# Fitting a nanobody to a DUF4183 domain

A face made of beta strands can be hard to grip: the binder has to cover its greasy side chains while giving nearby polar groups hydrogen-bond partners to replace the water they lose. Here that face belongs to a DUF4183 domain-containing protein from Peribacillus, and the binder is a 121-residue nanobody. All structures below are models, so read every effect on binding as computed, not measured.

Target sequence: MPKRVVAYEFYAVANGCQRVFVEEDGITDIEKQVIPDPAKVSYMNLFINGVLQPHDNYTVEAGKLTLNTVDAPITGTPIILQTIII

Starting nanobody: QVQLVESGGGLVQAGGSLRLSCAASGFDFNPIFMAWYRQAPGKEREWVAAIFGKGTGARYADSVKGRFTISRDNAKNTVYLQMNSLKPEDTAVYYCNVLDFGSGGGAPNYWGQGTQVTVSA

Structure prediction before any mutation:
């Protein structure tokens, strides 16, 4: 039988210098935007401007996403953290 | 392939309003992120507003907050920018931008050809 997959997505828009994103930065009127504890999920994918990021480029804690990229994303760049629970 | 066509630009006096449209066409269109950018002559392209494909949540550049409204009509594959209380500094070519998780994998970034907005004093 195929395994059931649940996906959650955190959406934000970069401001040109921001490297730390908290749940209040999320786009709020869809559903509450959550940055889950990585120990409680199967895996995460981070997309910056639609480009999948290697895990060395970011750190996640419950409620907090930190970007470790060379440059901060420019203003208007979509930030999408996808969380997968299998 | 997704193609984006902006329309609704024109010449307007300061304090006036315009509504820009960005019509999308193409196979397997499934937008995740839709945005408006603008570029004035001799300046870099700057972000104006964005809306995601889910919900109605939107973000705006500080220079346009309270004056501009981004919206979408998914049934028509169209993104709108309602521009009120226009100022001469809003004069620019306005570009539509779409990030799409289509059938081809990845998340290609699409741009329109632009529509000119000119705001006279």
């Amino acid at each position: 039988m195929p395994k059931r997959v649940v996906a959650y997505e955190f959406y934000a828009v970069a401001n040109g210098c921001q490297r730390v994103f908290v749940e209040e930065d999320g786009i709020t009127d869809i559903e509450k935007q959550v940055i889950p504890d990585p120990a409680k999920v199967s895996y995460m994918n981070l997309f910056i401007n639609g480009v999948l990021q290697p895990h060395d480029n970011y750190t996640v804690e419950a409620g907090k996403l930190t970007l470790n990229t060379v440059d901060a994303p420019i203003t208007g760049t979509p930030i999408i953290l996808q969380t997968i629970i299998i | 392939q997704v193609q984006l066509v902006e329309s609704g630009g024109g010449l307007v006096q300061a304090g006036g309003s315009l509504r820009l449209s960005c019509a999308a066409s193409g196979f397997d269109f499934n937008p995740i992120f839709m945005a408006w950018y603008r570029q004035a002559p001799g300046k870099e392209r700057e972000w104006v507003a964005a809306i995601f494909g889910k919900g109605t949540g939107a973000r705006y550049a500080d220079s346009v907050k309270g004056r501009f409204t981004i919206s979408r009509d998914n049934a028509k594959n169209t993104v709108y920018l309602q521009m009120n209380s226009l100022k001469p500094e809003d004069t620019a070519v306005y570009y539509c931008n779409v990030l799409d998780f289509g059938s081809g994998g990845g998340a290609p970034n699409y741009w329109g050809q632009g529509t000119q907005v000119t705001v006279s004093a």

Numbering is sequential along each chain, with no antibody scheme, and all changes are to the nanobody.

At the start, the nanobody's CDR1 residues I32 and F33 rest on target I80 and P78. In CDR2, F52 and R59 meet a target patch around Y11, V13 and I27. In CDR3, L99, F101 and N109 reach toward target F47, N49 and G50.

## Candidate 1

What happens when CDR2 receives F52I, G55L and A58D?

The candidate scores far below the starting design, which remains the best design so far. F52 had covered target Y11, V13, I27 and P78, while G55 and A58 only grazed target I30 and I27. No reliable pose emerges, so the new contacts are unknown. Losing the ring or putting a charge near I27 could each be costly.

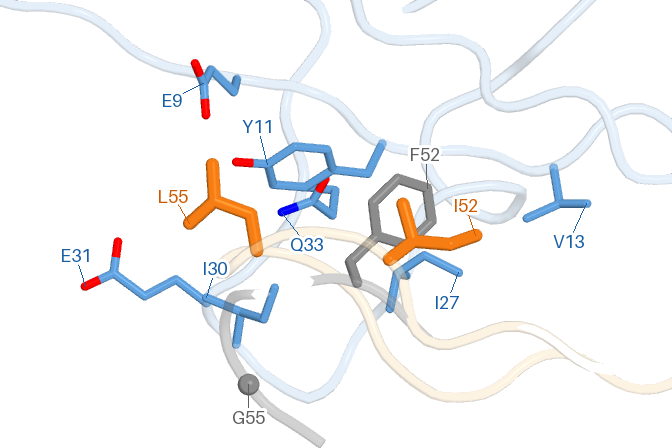
F52I and G55L laid onto the earlier pose near target Y11, V13, I27 and I30, with old side chains gray, new ones orange and target residues blue. Only one of the repeated predictions is pictured each time, with dashes for its possible hydrogen bonds; a bond that most other predictions lack is treated as absent in the text.

## Candidate 2

How do G55H and T56D in CDR2 fare with F101W in CDR3?

Predicted binding is about the same, and the starting design stays. H55 now leans on target I30, which glycine only brushed. Position 56 still skims target D29, and W101 lies against target F47 as phenylalanine did. The added contact brings no net gain in this combination.

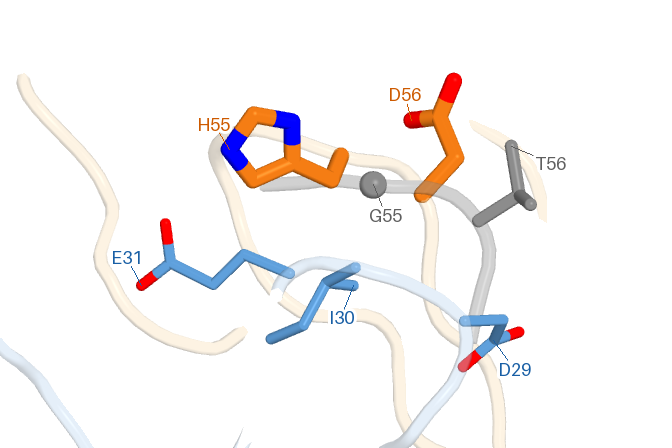
G55H and T56D beside target D29, I30 and E31.

## Candidate 3

What if T56D and F101W accompany F52L?

This candidate is predicted to bind more tightly and becomes the best design so far, carrying all three changes forward. L52 keeps target Y11 and I27 but gives up V13 and P78. Meanwhile, nanobody F33 gains target Y11, I27 and I80, although L99 loses target N49. Positions 56 and 101 keep their partners.

The smaller leucine may let F33 settle onto the hydrophobic patch. The comparison with candidate 2 points toward F52L, but the two also differ at position 55.

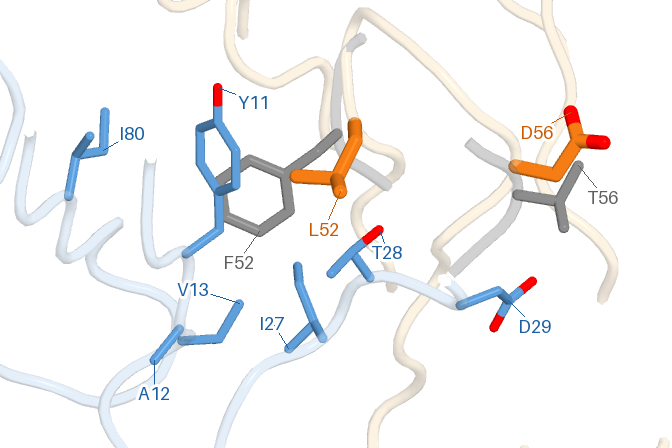
F52L and T56D with target Y11, V13, I27, D29 and I80.

## Candidate 4

What is the effect of G57L, R59K and G105A?

The candidate underperforms badly in silico and is dropped. R59 had lain against target I27 and hydrogen-bonded to the backbone of target G26. G57 sat lightly by target I27, T28 and D29, and G105 by target L52. The new pose is uncertain. Lysine keeps the charge but lacks arginine's flat, branched tip, and replacing glycines may strain the loops.

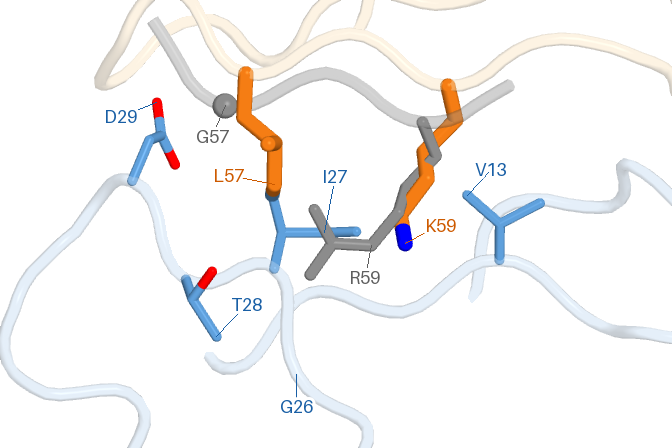
R59K and G57L near target G26, I27, T28 and D29.

## Candidate 5

Where do A58L, L99F and N109D take the design?

A much weaker binder is expected, so none is kept. A58 had grazed target I27, L99 had covered target G50 and P78, and N109 had hydrogen-bonded to target N49. No dependable pose shows what replaces these contacts. Phenylalanine may be too bulky at 99, and aspartate cannot donate a hydrogen bond as asparagine can.

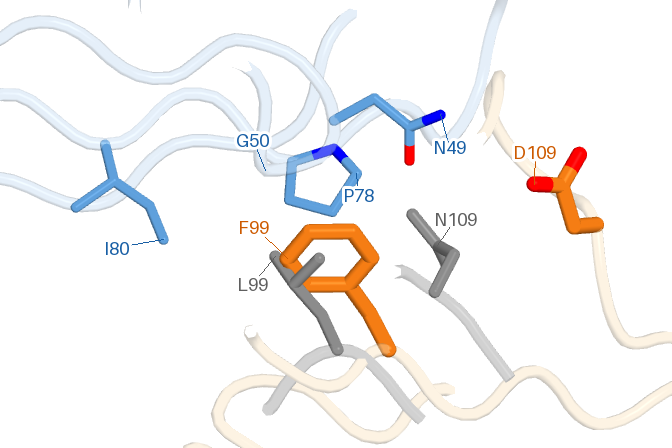
L99F and N109D near target N49, G50 and P78.

## Candidate 6

How does CDR2 respond to L52Y, D56L and R59S?

Binding is predicted to be far weaker, and candidate 3 stays the best design so far. The model cannot place this variant with confidence. Tyrosine adds bulk and a hydroxyl where L52 met target Y11 and I27, while serine is probably too short to reach target G26 and I27 as R59 did. D56 had only slight contact with target D29.

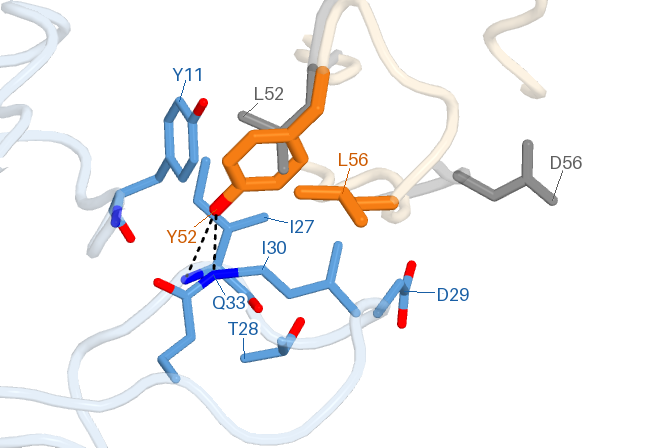
L52Y and D56L near target Y11, I27 and D29.

## Candidate 7

What comes of L52I, D56N and G57S?

The candidate scores below the best design so far and is set aside. I52 retains target Y11 and I27, and N56 still just brushes target D29. Where glycine made only light contact, S57 presses on target I27 and hydrogen-bonds to the backbone of target T28 and D29, and to the D29 side chain.

However, nanobody F33 loses target I27. Isoleucine's different branching or the serine may have shifted the packing, at a cost the new hydrogen bonds do not repay.

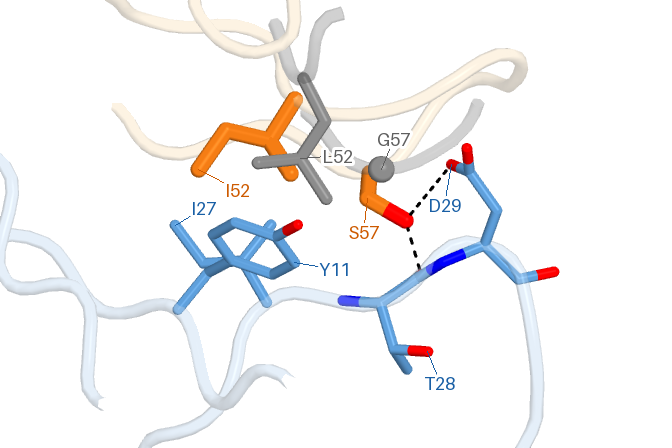
L52I and G57S with target Y11, I27, T28 and D29.

## Candidate 8

What does pairing R59G with N109E do?

The pair scores far below the best design so far and is discarded. No trustworthy pose is found. Glycine removes the side chain that reached target G26 and I27, while glutamate puts a longer, charged group where N109 bonded to target N49. Either could account for the drop.

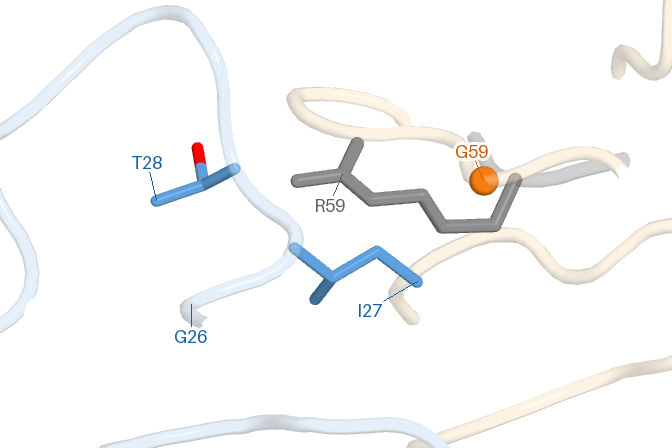
R59G near target G26, I27 and T28.

## Candidate 9

How does the nanobody fare with F33M and K54V?

It is expected to be a far weaker binder, and neither change stays. F33 had spanned target Y11, V13, I27, P78 and I80. K54, which formed a salt bridge with target E9 at the start, no longer had a steady partner. With the new pose unresolved, the likelier cause is trading a rigid ring for flexible methionine.

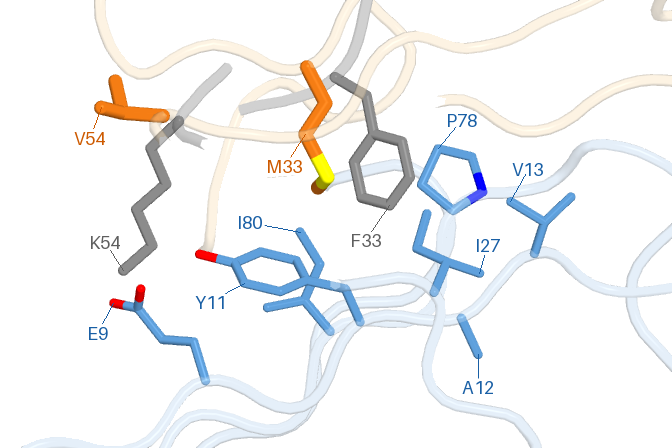
F33M and K54V laid onto the earlier pose near target E9, Y11, I27, P78 and I80.

## Candidate 10

What follows from F33L, D56G and G106S?

The candidate falls far short in silico and is not carried forward. D56 and G106 had only skimmed target D29 and G50, whereas F33 was central to the hydrophobic patch. Leucine may cover too little of that patch, but the model offers no firm pose, and the glycine swaps could also alter the loops.

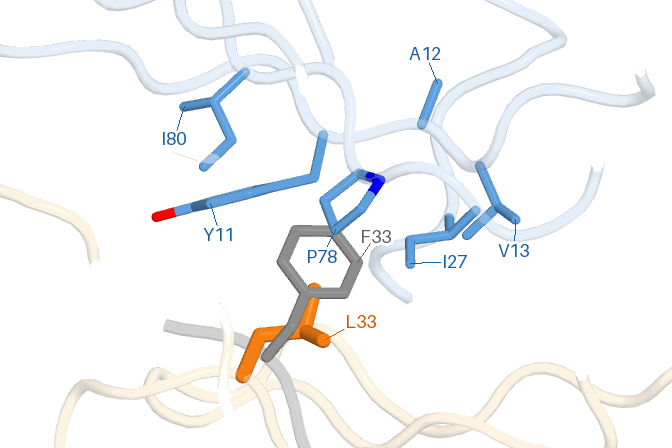
F33L laid onto the earlier pose near target Y11, V13, I27, P78 and I80.

## Candidate 11

What do L52G, A58R and R59Q do together?

The nanobody is predicted to bind much more weakly, so these changes are dropped. Its placement is unclear. Glycine removes the side chain covering target Y11 and I27, and glutamine shortens the reach toward target G26. An arginine at 58, which had only grazed I27, apparently cannot make up for this.

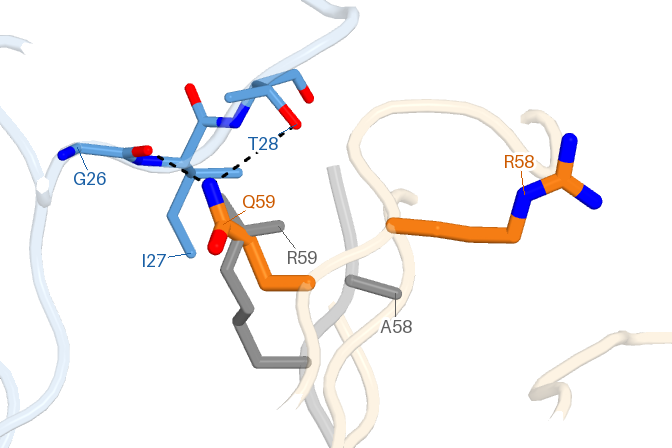
R59Q and A58R near target G26, I27 and T28.

## Candidate 12

What is the result of combining F33L with N109A?

This candidate scores far lower, leaving the best design so far unchanged. It has no convincing pose. Leucine removes the ring from the target's hydrophobic patch, and alanine cannot supply the side-chain hydrogen bond to target N49. The two costs cannot be separated.

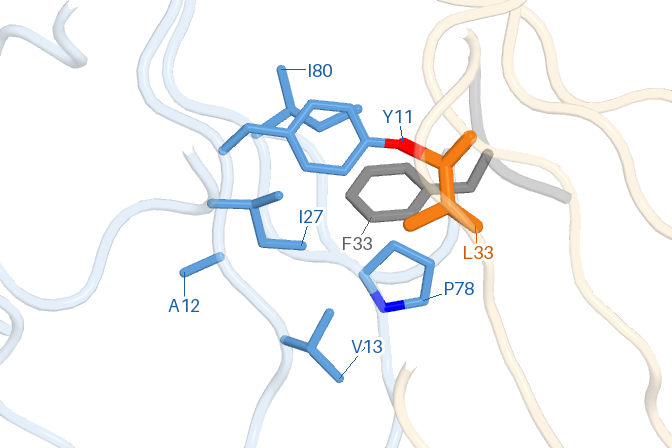
F33L near target Y11, V13, I27, P78 and I80.

## Candidate 13

How do F33L, L52T and W101Y perform?

They underperform by a wide margin in silico and are not kept. The pose is in doubt. Positions 33 and 52 had shared target Y11 and I27, so shrinking both, and making one polar, plausibly leaves that surface poorly covered. Tyrosine remains aromatic where W101 met target F47, but its own effect is unknown.

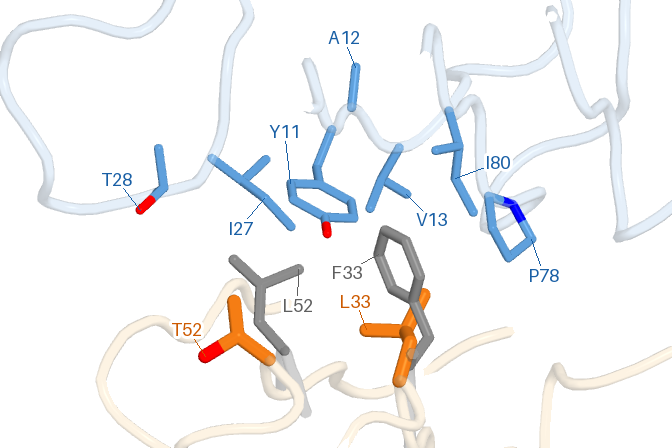
F33L and L52T laid onto the earlier pose near target Y11, I27, P78 and I80.

## Candidate 14

What happens with G55H and G106T?

The candidate is expected to be a stronger binder and becomes the best design so far, with both changes kept. G55 had no steady partner, but H55 rests against target Y11 and T28. T106 loses glycine's faint contact with target G50.

Histidine's polar ring plausibly suits the edge of the hydrophobic patch, though threonine could help by shaping CDR3. In candidate 2, with F52 present, H55 met target I30 instead, so its value may depend on its neighbors.

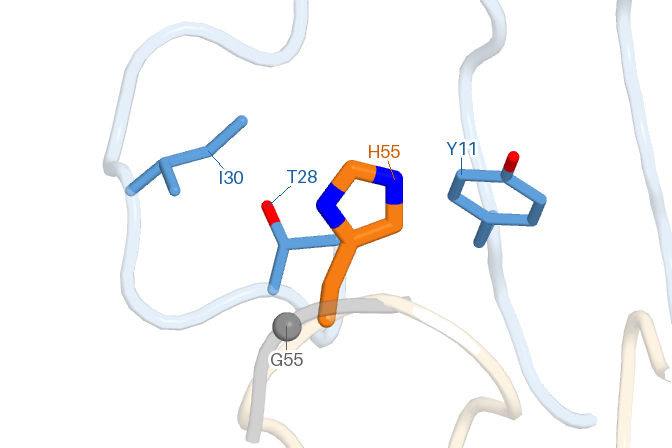
G55H with target Y11, T28 and I30.

## Candidate 15

What is the effect of F33W, R59Q and G105P?

Predicted binding is far weaker, and candidate 14 stays the best design so far. W33 keeps target I27 and P78 and gains V13, but loses Y11 and I80. Q59 retains target V13 while losing I27 and the hydrogen bond to G26. P105 loses a light contact with target F47.

Nanobody I32, L52 and H55 also part from target I80, T28 and Y11, respectively. The larger ring may displace its neighbors, though the other changes could contribute.

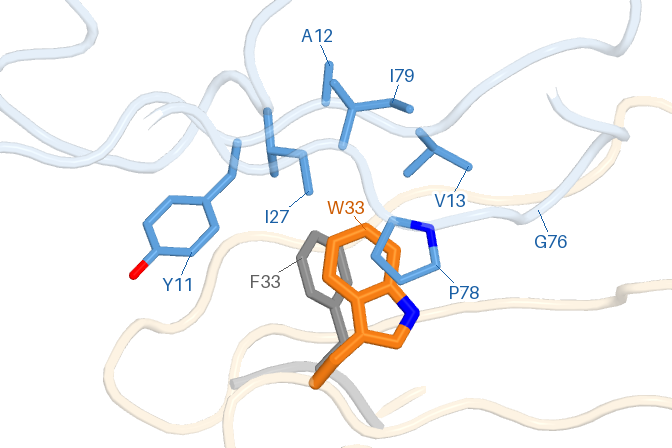
F33W with target Y11, V13, I27 and P78.

## Candidate 16

Where do F33L, H55V and L99R lead?

The candidate scores far below the best design so far and is discarded. No secure pose emerges. The changes remove the ring on the central patch, remove the histidine against target Y11 and T28, and put a charge where L99 covered target G50 and P78. Any of these could matter.

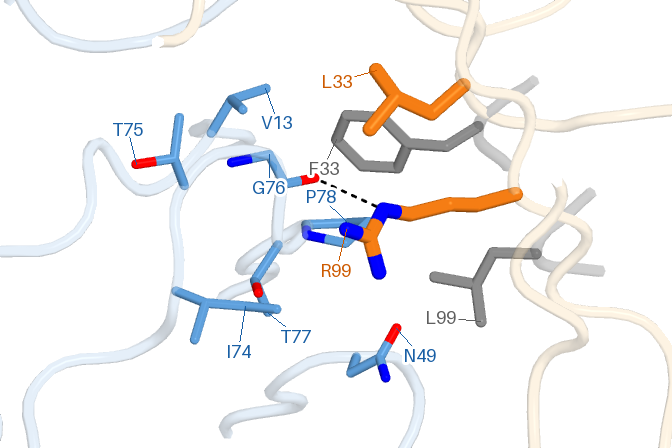
F33L and L99R near target V13, N49, G76 and P78.

## What this target wants

The best design overall is candidate 14, which carries F52L, G55H, T56D, F101W and G106T. It is predicted to bind far more tightly than the starting design, and its modeled interface is confident.

Final nanobody: QVQLVESGGGLVQAGGSLRLSCAASGFDFNPIFMAWYRQAPGKEREWVAAILGKHDGARYADSVKGRFTISRDNAKNTVYLQMNSLKPEDTAVYYCNVLDWGSGGTAPNYWGQGTQVTVSA

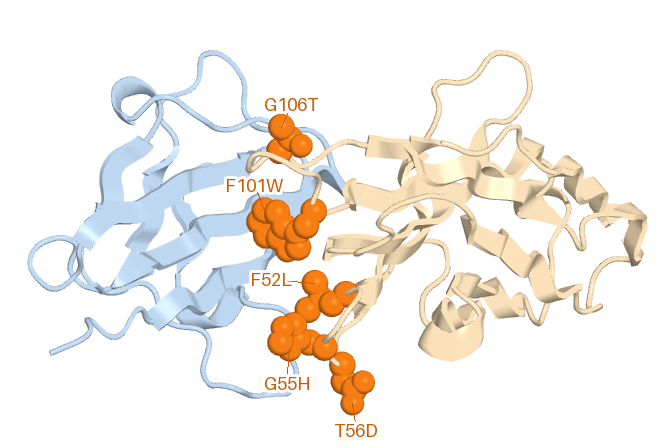
The final complex, with the target pale blue, the nanobody pale orange and side chains that differ from the start as orange spheres.

The predictions favor close hydrophobic coverage of target Y11, I27, P78 and I80. Phenylalanine at nanobody position 33 spans all four, supported by I32 and by leucine at 52, with histidine at 55 on the rim. Framework W47 covers target V13, T75 and G76. In CDR3, the models favor leucine at 99 over target G50 and P78, and accept phenylalanine or tryptophan at 101 against target F47.

They also favor two polar anchors: arginine at 59, which lies along target V13 and I27 and bonds to the G26 backbone, and asparagine at 109, which bonds to target N49. Nanobody D56 makes a backbone hydrogen bond with target D29 but brings like charges close, so its side chain is not a demonstrated asset.

The predictions argue against replacing F33, R59, L99 or N109, or moving away from leucine at 52. Every candidate that did so scored lower, although always with other changes present. They also give no reason to add hydrogen bonds at the edge if the central packing suffers.